Nanobody design against a bacterial DUF6922 domain

A tryptophan on a helix, with arginines close by, is the landmark of this site on a bacterial DUF6922 domain-containing protein. The binder is a 121-residue nanobody, numbered sequentially along its chain. Every structure and outcome here is a computed prediction, with no measured affinity behind it.

Target sequence: MRKNKLPEFLKKYFWDVDFEKIDEEKGALFIIHRFLDRGNDKAIRWMWRTYSKNLISEVITKRRGFSPKTANFWADLLNIDKRKVVCLQTPYLKMRQMHWPY

Starting nanobody: QVQLVESGGGLVQAGGSLRLSCAASGYTSSIVIMGWFRQAPGKEREGVAAMDTGGGPTLYADSVKGRFTISRDKGKNTVYLQMDSLKPEDTATYYCAALVALGIGRFTWHWGQGTQVTVSS

Predicted structure:
Amino acid sequence: MRKNKLPEFLKKYFWDVDFEKIDEEKGALFIIHRFLDRGNDKAIRWMWRTYSKNLISEVITKRRGFSPKTANFWADLLNIDKRKVVCLQTPYLKMRQMHWPY
Amino acid sequence: QVQLVESGGGLVQAGGSLRLSCAASGYTSSIVIMGWFRQAPGKEREGVAAMDTGGGPTLYADSVKGRFTISRDKGKNTVYLQMDSLKPEDTATYYCAALVALGIGRFTWHWGQGTQVTVSS
């Protein structure tokens, strides 16, 4: 039977929560969001192998917090309609520019 | 630091086949995903196929499923795109891309120069 706990090598990505309580299935969207934003090679490979491309696409499409560069790269890779990607919409982009002038 | 070179493009009749190659060089140890994109004149670039460089799952655009196959050479960071049953609408410049993930918050995409595929009717 498959263990629902995350592998130990991923612990460093979850400094803000109790890592031992993270459930691979119930926490899928949260985990994907974290790795699409900041995962290293091992984390991205694990995510790619563990979750469906539809679920990954849902995160890119609906979640906030991605830079436009990140959102654009994943949307292109996954063939997501960029008009539906929150982080690529004009209101979001303007608000981000106002708070991060760099 | 990562360089990608595509080859294998050309002119082919509809129904024909081509095999594209993309060789990665430089600092390749952190390449996690490699894939193929294409862009036809006047159109947006679109993803075609991608794979985990460690031999994991592949991804295909719906428009190419069953006709195109992405694969890799185990001994090198080289990926291939076998394109069968080619159609005029497959005409485009095909680009190789590699996702490099070096650490927390550090992603880069690297792009090749592109290779032209022209499918005549």

The tryptophan is the target's Trp48, which the nanobody's CDR1 and CDR2 loops surround. Each variant is compared with the parent sequence, the best design up to that point.

If alanine 101 to glycine and tryptophan 109 to phenylalanine are introduced in CDR3, binding is predicted to improve. Gly101 gives up alanine's packing on the target's Asn40 and Asp41 and its backbone hydrogen bond to Asp41. The smaller ring at 109 keeps the target's Phe73 and trades Leu77 for Lys69 and Thr70, while the binder's Gly105 gains a backbone bond to Gly39. Neither mutation can be credited alone, and both enter the parent sequence.

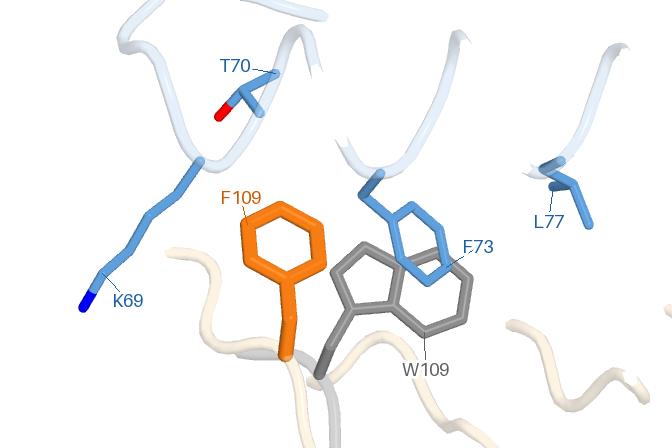
Tryptophan 109 to phenylalanine, with the old side chain gray, the new one orange, and the target's Lys69, Thr70, Phe73 and Leu77 blue. Dashes in these pictures mark polar contacts in a single prediction; the text follows the consensus of the predictions, so the two can differ.

Following isoleucine 31 to aspartate in CDR1 and glycine 56 to arginine in CDR2, the target is expected to be bound far more weakly. Ile31 had a backbone hydrogen bond to the target's Arg45, and Gly56 only grazed Arg49. The variant has no reliable modelled placement, so charge repulsion near either site remains a guess.

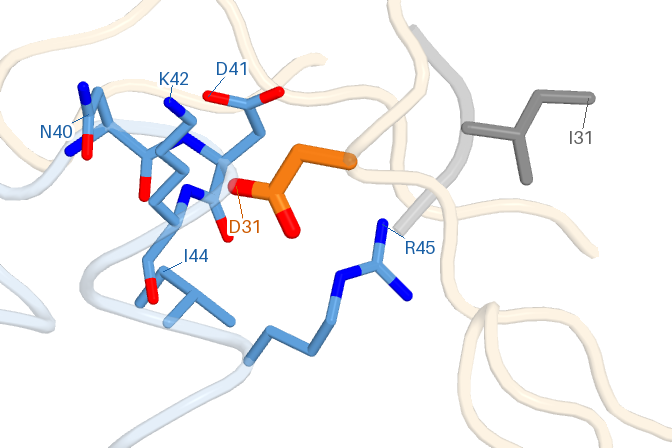
Isoleucine 31 to aspartate, overlaid on the parent's pose, near the target's Asp41, Ile44 and Arg45.

With leucine 99 to phenylalanine and glycine 105 to tryptophan, both in CDR3, affinity is estimated to be lower than the parent's. Phe99 keeps the target's Phe73 and Trp74 and adds Ile44. Trp105 packs on Asp37 and Arg38 and hydrogen bonds to Asp37, but glycine's backbone bonds to Arg38 and Gly39 disappear. That loss may outweigh the added packing, though the mutations cannot be separated.

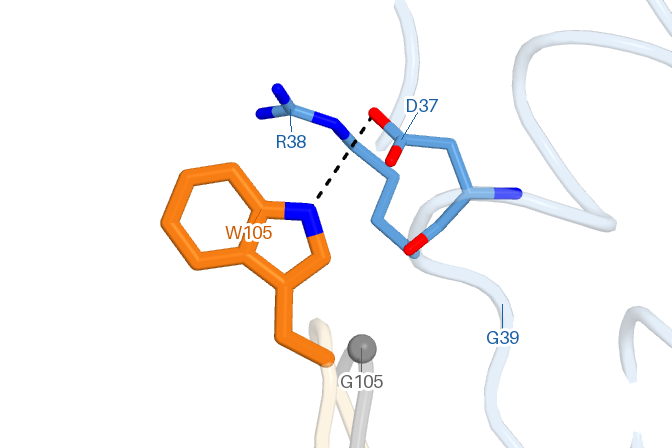
Glycine 105 to tryptophan beside the target's Asp37, Arg38 and Gly39.

Once glycine 54 to aspartate is made in CDR2, the predicted grip is about as tight as the parent's. The backbone bond to the target's Arg49 survives, joined by a salt bridge to it and packing on Arg45. Surface salt bridges compete with water, which may explain the lack of gain.

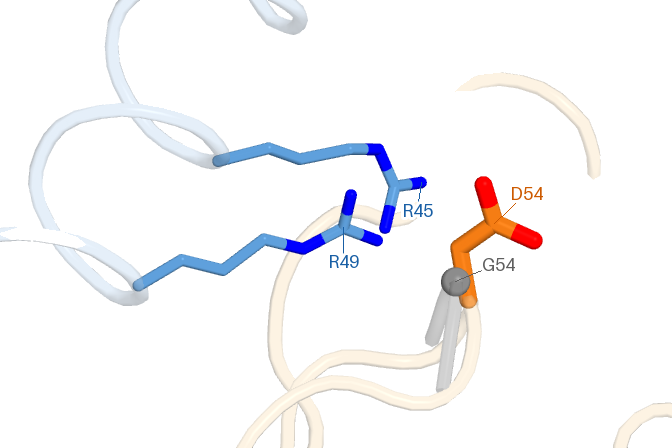
Glycine 54 to aspartate beside the target's Arg45 and Arg49.

For the variant with isoleucine 33 to leucine in CDR1 and phenylalanine 109 to methionine in CDR3, computed binding strength falls sharply. Leu33 still meets the target's Trp48 and Trp74, whereas Met109 keeps Phe73 but loses Lys69 and Thr70. The missing ring is the likelier cause, although this pair cannot establish that.

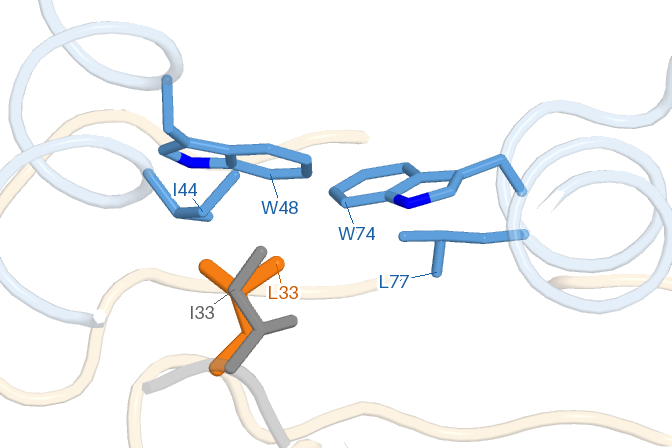
Isoleucine 33 to leucine among the target's Ile44, Trp48, Trp74 and Leu77.

If glycine 105 to asparagine is introduced in CDR3, binding is predicted to weaken. Asparagine rests against the target's Arg38 but loses the backbone bonds to Arg38 and Gly39. Glycine probably permits a loop shape that side chains disturb, and this one offers little in return.

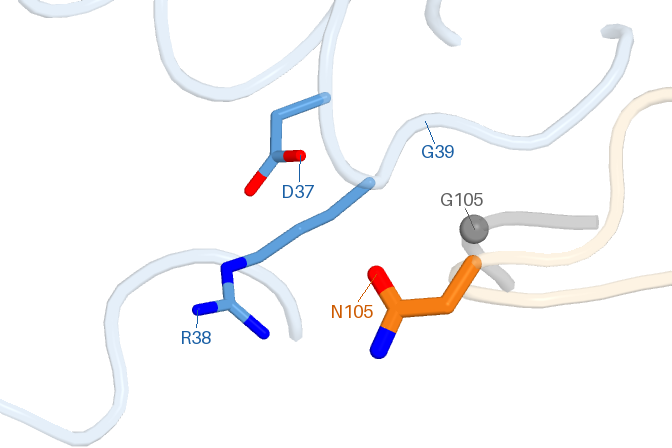
Glycine 105 to asparagine beside the target's Asp37, Arg38 and Gly39.

Following glycine 103 to tyrosine in CDR3, the target should be bound about as well as before in the model. Glycine only brushed the target's Gly39 and Asn40, and the ring finds no real partner. The binder's Gly105 loses its bond to Gly39 at no evident cost.

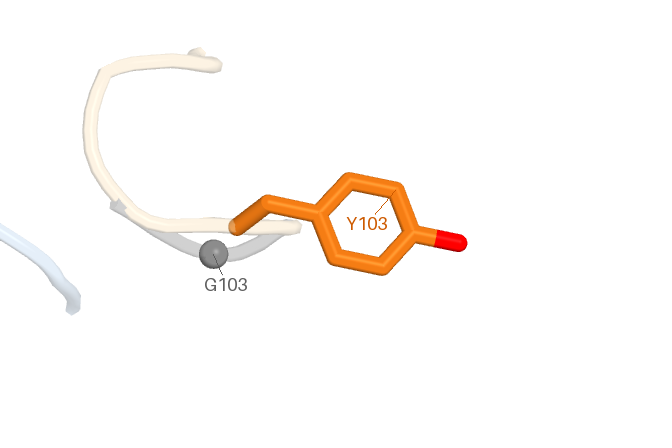
Glycine 103 to tyrosine, with no target residue near enough to draw.

The isoleucine 33 to valine variant's affinity is estimated to be far below the parent's. This CDR1 isoleucine lay against the target's Trp48 and Trp74, and the variant cannot be placed with confidence. Valine, one carbon shorter, plausibly leaves that hydrophobic space underfilled.

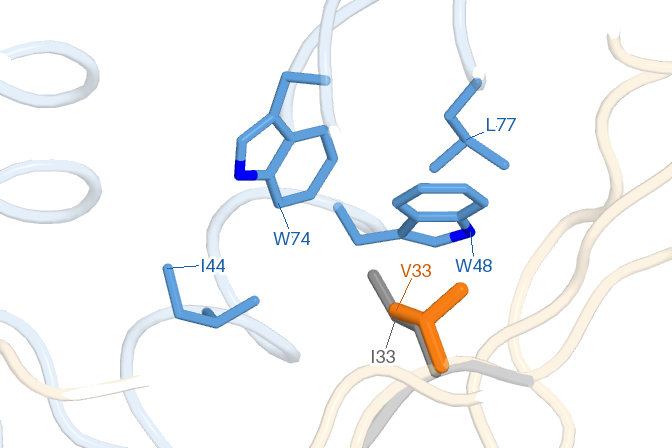
Isoleucine 33 to valine among the target's Ile44, Trp48, Trp74 and Leu77.

Once proline 57 to leucine is made in CDR2, the binder is expected to hold the target more loosely. Leucine still touches the target's Trp48 but loses the backbone bond to it and the packing on Arg49. The binder's Ala50 and Asp52 also lose packing, suggesting that proline holds the whole loop in shape.

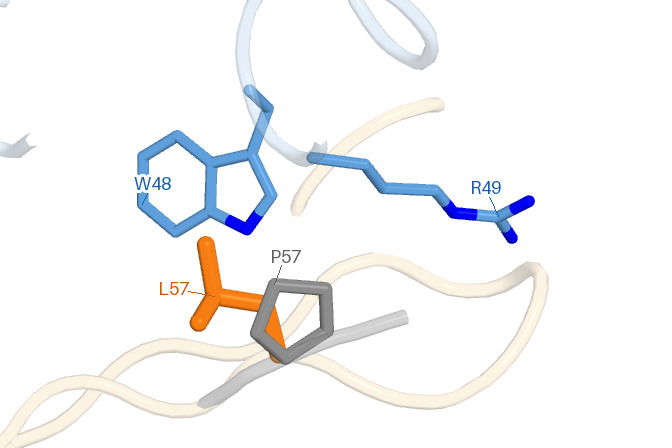
Proline 57 to leucine beside the target's Trp48 and Arg49.

For the glycine 105 to lysine variant, predicted binding strength holds roughly steady. Like tryptophan and asparagine, lysine forfeits this CDR3 glycine's backbone bonds. However, it forms a salt bridge with the target's Asp37, and the binder's Ile104 picks up a backbone bond to Arg38. These may compensate, despite the like charge of Arg38 nearby.

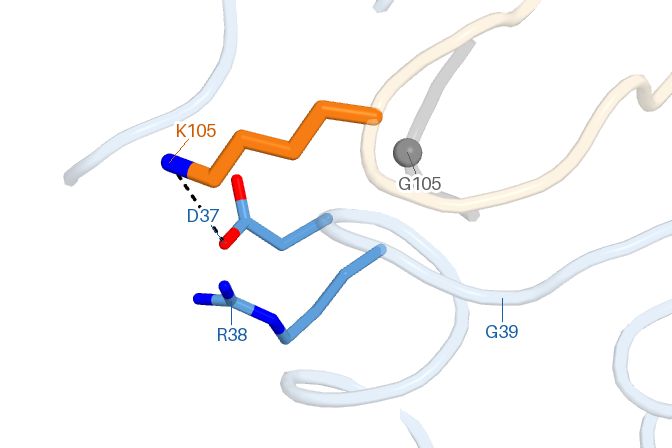
Glycine 105 to lysine beside the target's Asp37, Arg38 and Gly39.

If isoleucine 33 to leucine in CDR1 is paired with glycine 55 to arginine in CDR2, modelled binding stays about the same. Leu33 preserves the packing on the target's Trp48 and Trp74, and position 55 hardly reaches Arg49 either way. Leucine thus appears acceptable, which points more firmly to Met109 as the cause of the earlier drop.

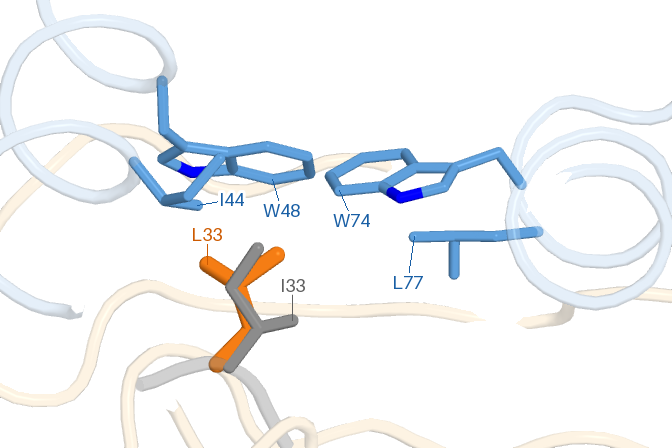
Isoleucine 33 to leucine, with the target's Ile44, Trp48, Trp74 and Leu77.

Following glycine 54 to alanine in CDR2, the target is predicted to be bound as well as by the parent. The methyl group adds packing on the target's Arg45 and the backbone bond to Arg49 persists, so the backbone seems to be what matters here.

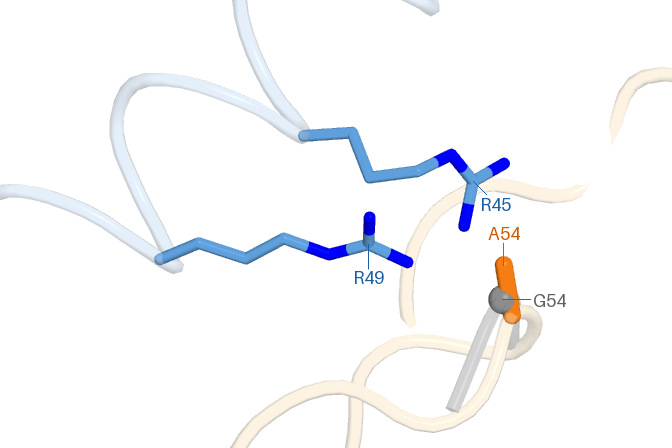
Glycine 54 to alanine beside the target's Arg45 and Arg49.

With valine 32 to tryptophan in CDR1 and proline 57 to isoleucine in CDR2, estimated affinity is far lower than the parent's, and no dependable complex emerges. Val32 sat against the target's Asp41, Ile44 and Arg45, where tryptophan may not fit. Pro57, which held Trp48 and Arg49, has already proved sensitive, so either mutation could be responsible.

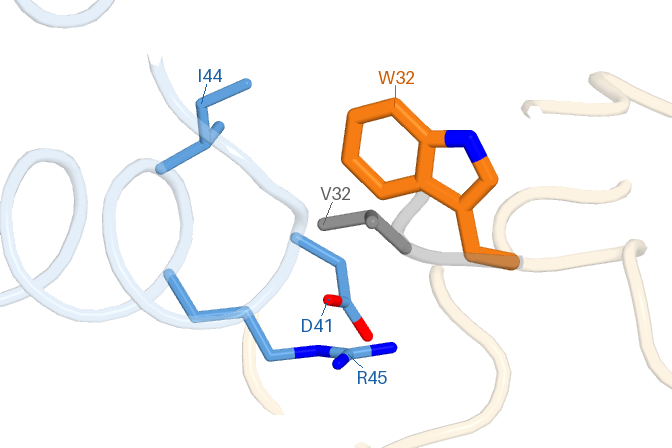
Valine 32 to tryptophan beside the target's Asp41, Ile44 and Arg45.

Once glycine 56 to aspartate is made in CDR2, the computed grip is looser than the parent's. Both residues merely skim the target's Arg49, so the contacts do not explain the result. The turn may need glycine's backbone freedom.

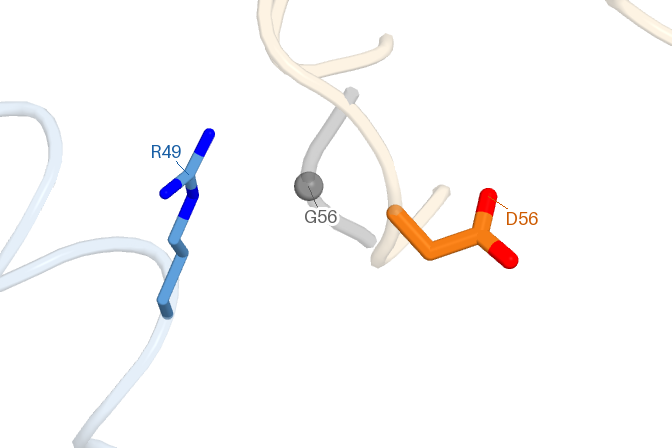
Glycine 56 to aspartate near the target's Arg49.

For the variant with alanine 50 to isoleucine in CDR2 and glycine 103 to aspartate in CDR3, predicted binding strength shrinks greatly, and the binder's position becomes uncertain. Ala50 fitted against the target's Trp48 and Leu77, while Gly103 was peripheral. Crowding at 50 is plausible, but the new charge cannot be excluded.

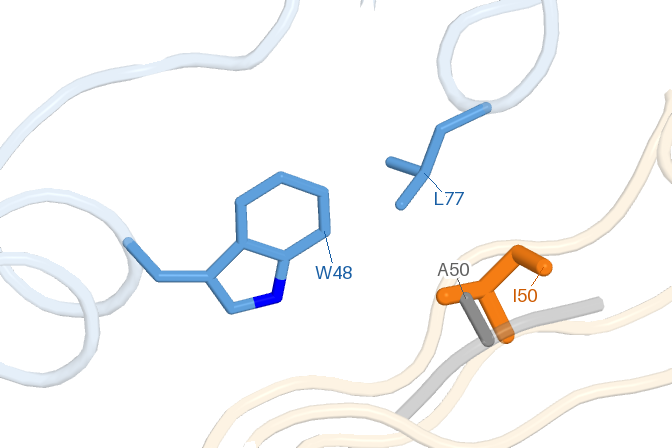
Alanine 50 to isoleucine beside the target's Trp48 and Leu77.

If phenylalanine 107 to proline is introduced in CDR3, binding is predicted to improve greatly. Proline keeps the target's Ile44 and exchanges Gly39 and Asn40 for Arg38. Around it, the binder's Gly105 loses its backbone bonds, but Gly101 forms one with Asp41, Leu99 reaches Ile44, and Arg106 makes a salt bridge with Asp37. Proline probably fixes the loop in a better-fitting shape. This variant becomes the parent sequence.

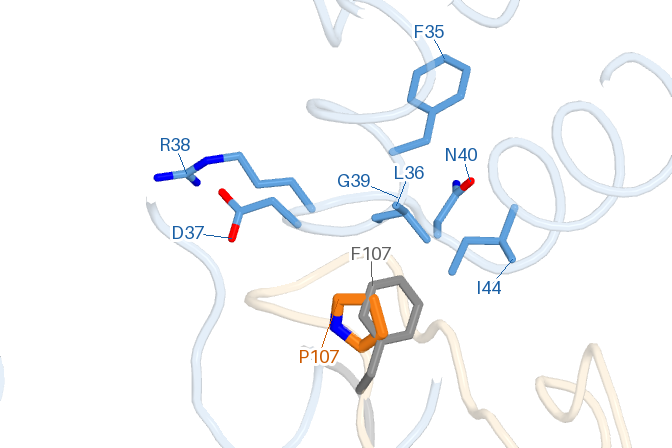
Phenylalanine 107 to proline beside the target's Phe35 to Asn40 stretch and Ile44.

Following valine 32 to alanine in CDR1, the target is expected to be bound better than by the new parent. Alanine keeps the target's Asp41 and Ile44 but releases Arg45, which also loses its salt bridge with the binder's Asp52. Meanwhile Ile33 reaches Ile44, and Arg106 leaves the target's Arg38 to engage Gly65 and Ser67. The smaller side chain may let the binder settle closer, and the mutation is carried forward.

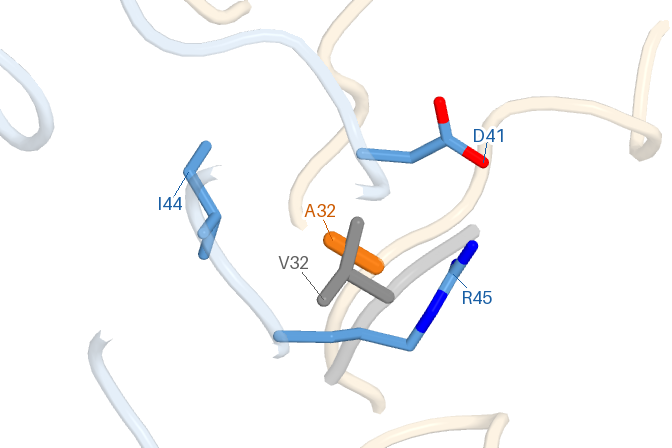
Valine 32 to alanine beside the target's Asp41, Ile44 and Arg45.

The leucine 102 to lysine variant's affinity is estimated to be close to the parent's. At this CDR3 position leucine scarcely meets the target's Asn40, and lysine only brushes Gly39 and Asn40, so the side chain probably faces solvent.

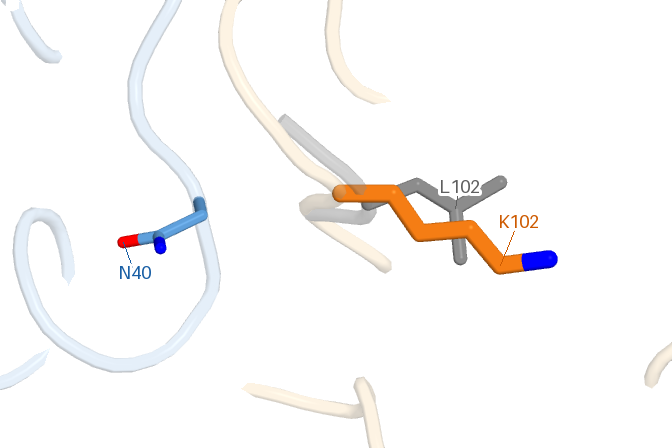
Leucine 102 to lysine near the target's Asn40.

Once glycine 54 to serine is made in CDR2, the predicted grip is about unchanged. Serine adds a hydrogen bond to the target's Arg45 and, like aspartate and alanine, retains the backbone bond to Arg49, which again seems sufficient.

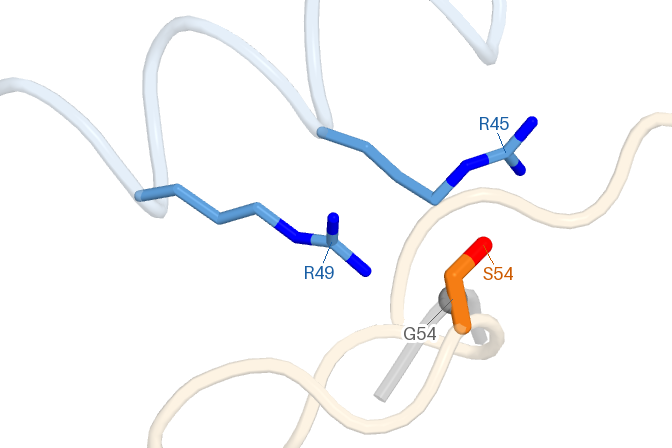
Glycine 54 to serine beside the target's Arg45 and Arg49.

The best design combines valine 32 to alanine, alanine 101 to glycine, phenylalanine 107 to proline and tryptophan 109 to phenylalanine. It is predicted to bind far better than the starting nanobody, with a confidently modelled interface.

Final nanobody: QVQLVESGGGLVQAGGSLRLSCAASGYTSSIAIMGWFRQAPGKEREGVAAMDTGGGPTLYADSVKGRFTISRDKGKNTVYLQMDSLKPEDTATYYCAALVGLGIGRPTFHWGQGTQVTVSS

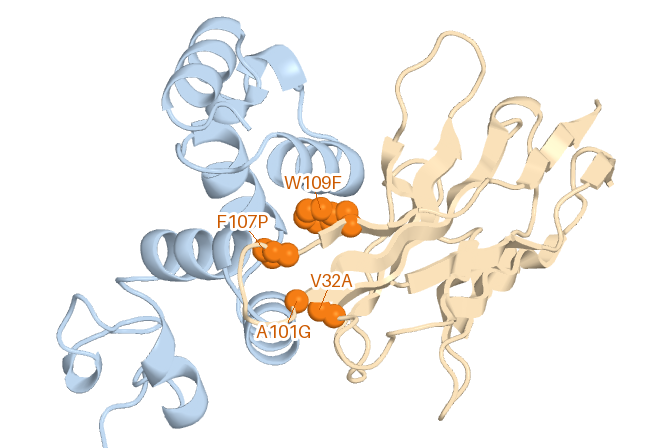
The final complex, with the target pale blue, the binder pale orange, and side chains that differ from the start as orange spheres.

The predictions favor a close hydrophobic fit to the target's Ile44, Trp48, Phe73 and Trp74. On the binder, that means isoleucine or leucine at 33, alanine at 32, proline at 57 and 107, and probably phenylalanine at 109, supported by Ala50 and Leu99. Around this core, the binder's Asp52 pairs with the target's Arg49 and its Arg106 with Asp37, Gly101 bonds to the backbone of Asp41, and the framework covers Asp76 and Leu77.

The predictions argue against shortening residue 33 or replacing Pro57 or Gly56 and, less certainly, against bulk at 32 or 50 and methionine at 109. Position 105 accepts lysine but not asparagine, judged before Pro107 reshapes the contacts. Positions 54, 55, 102 and 103 tolerate some change, but the substitutions tried there bring no predicted gain.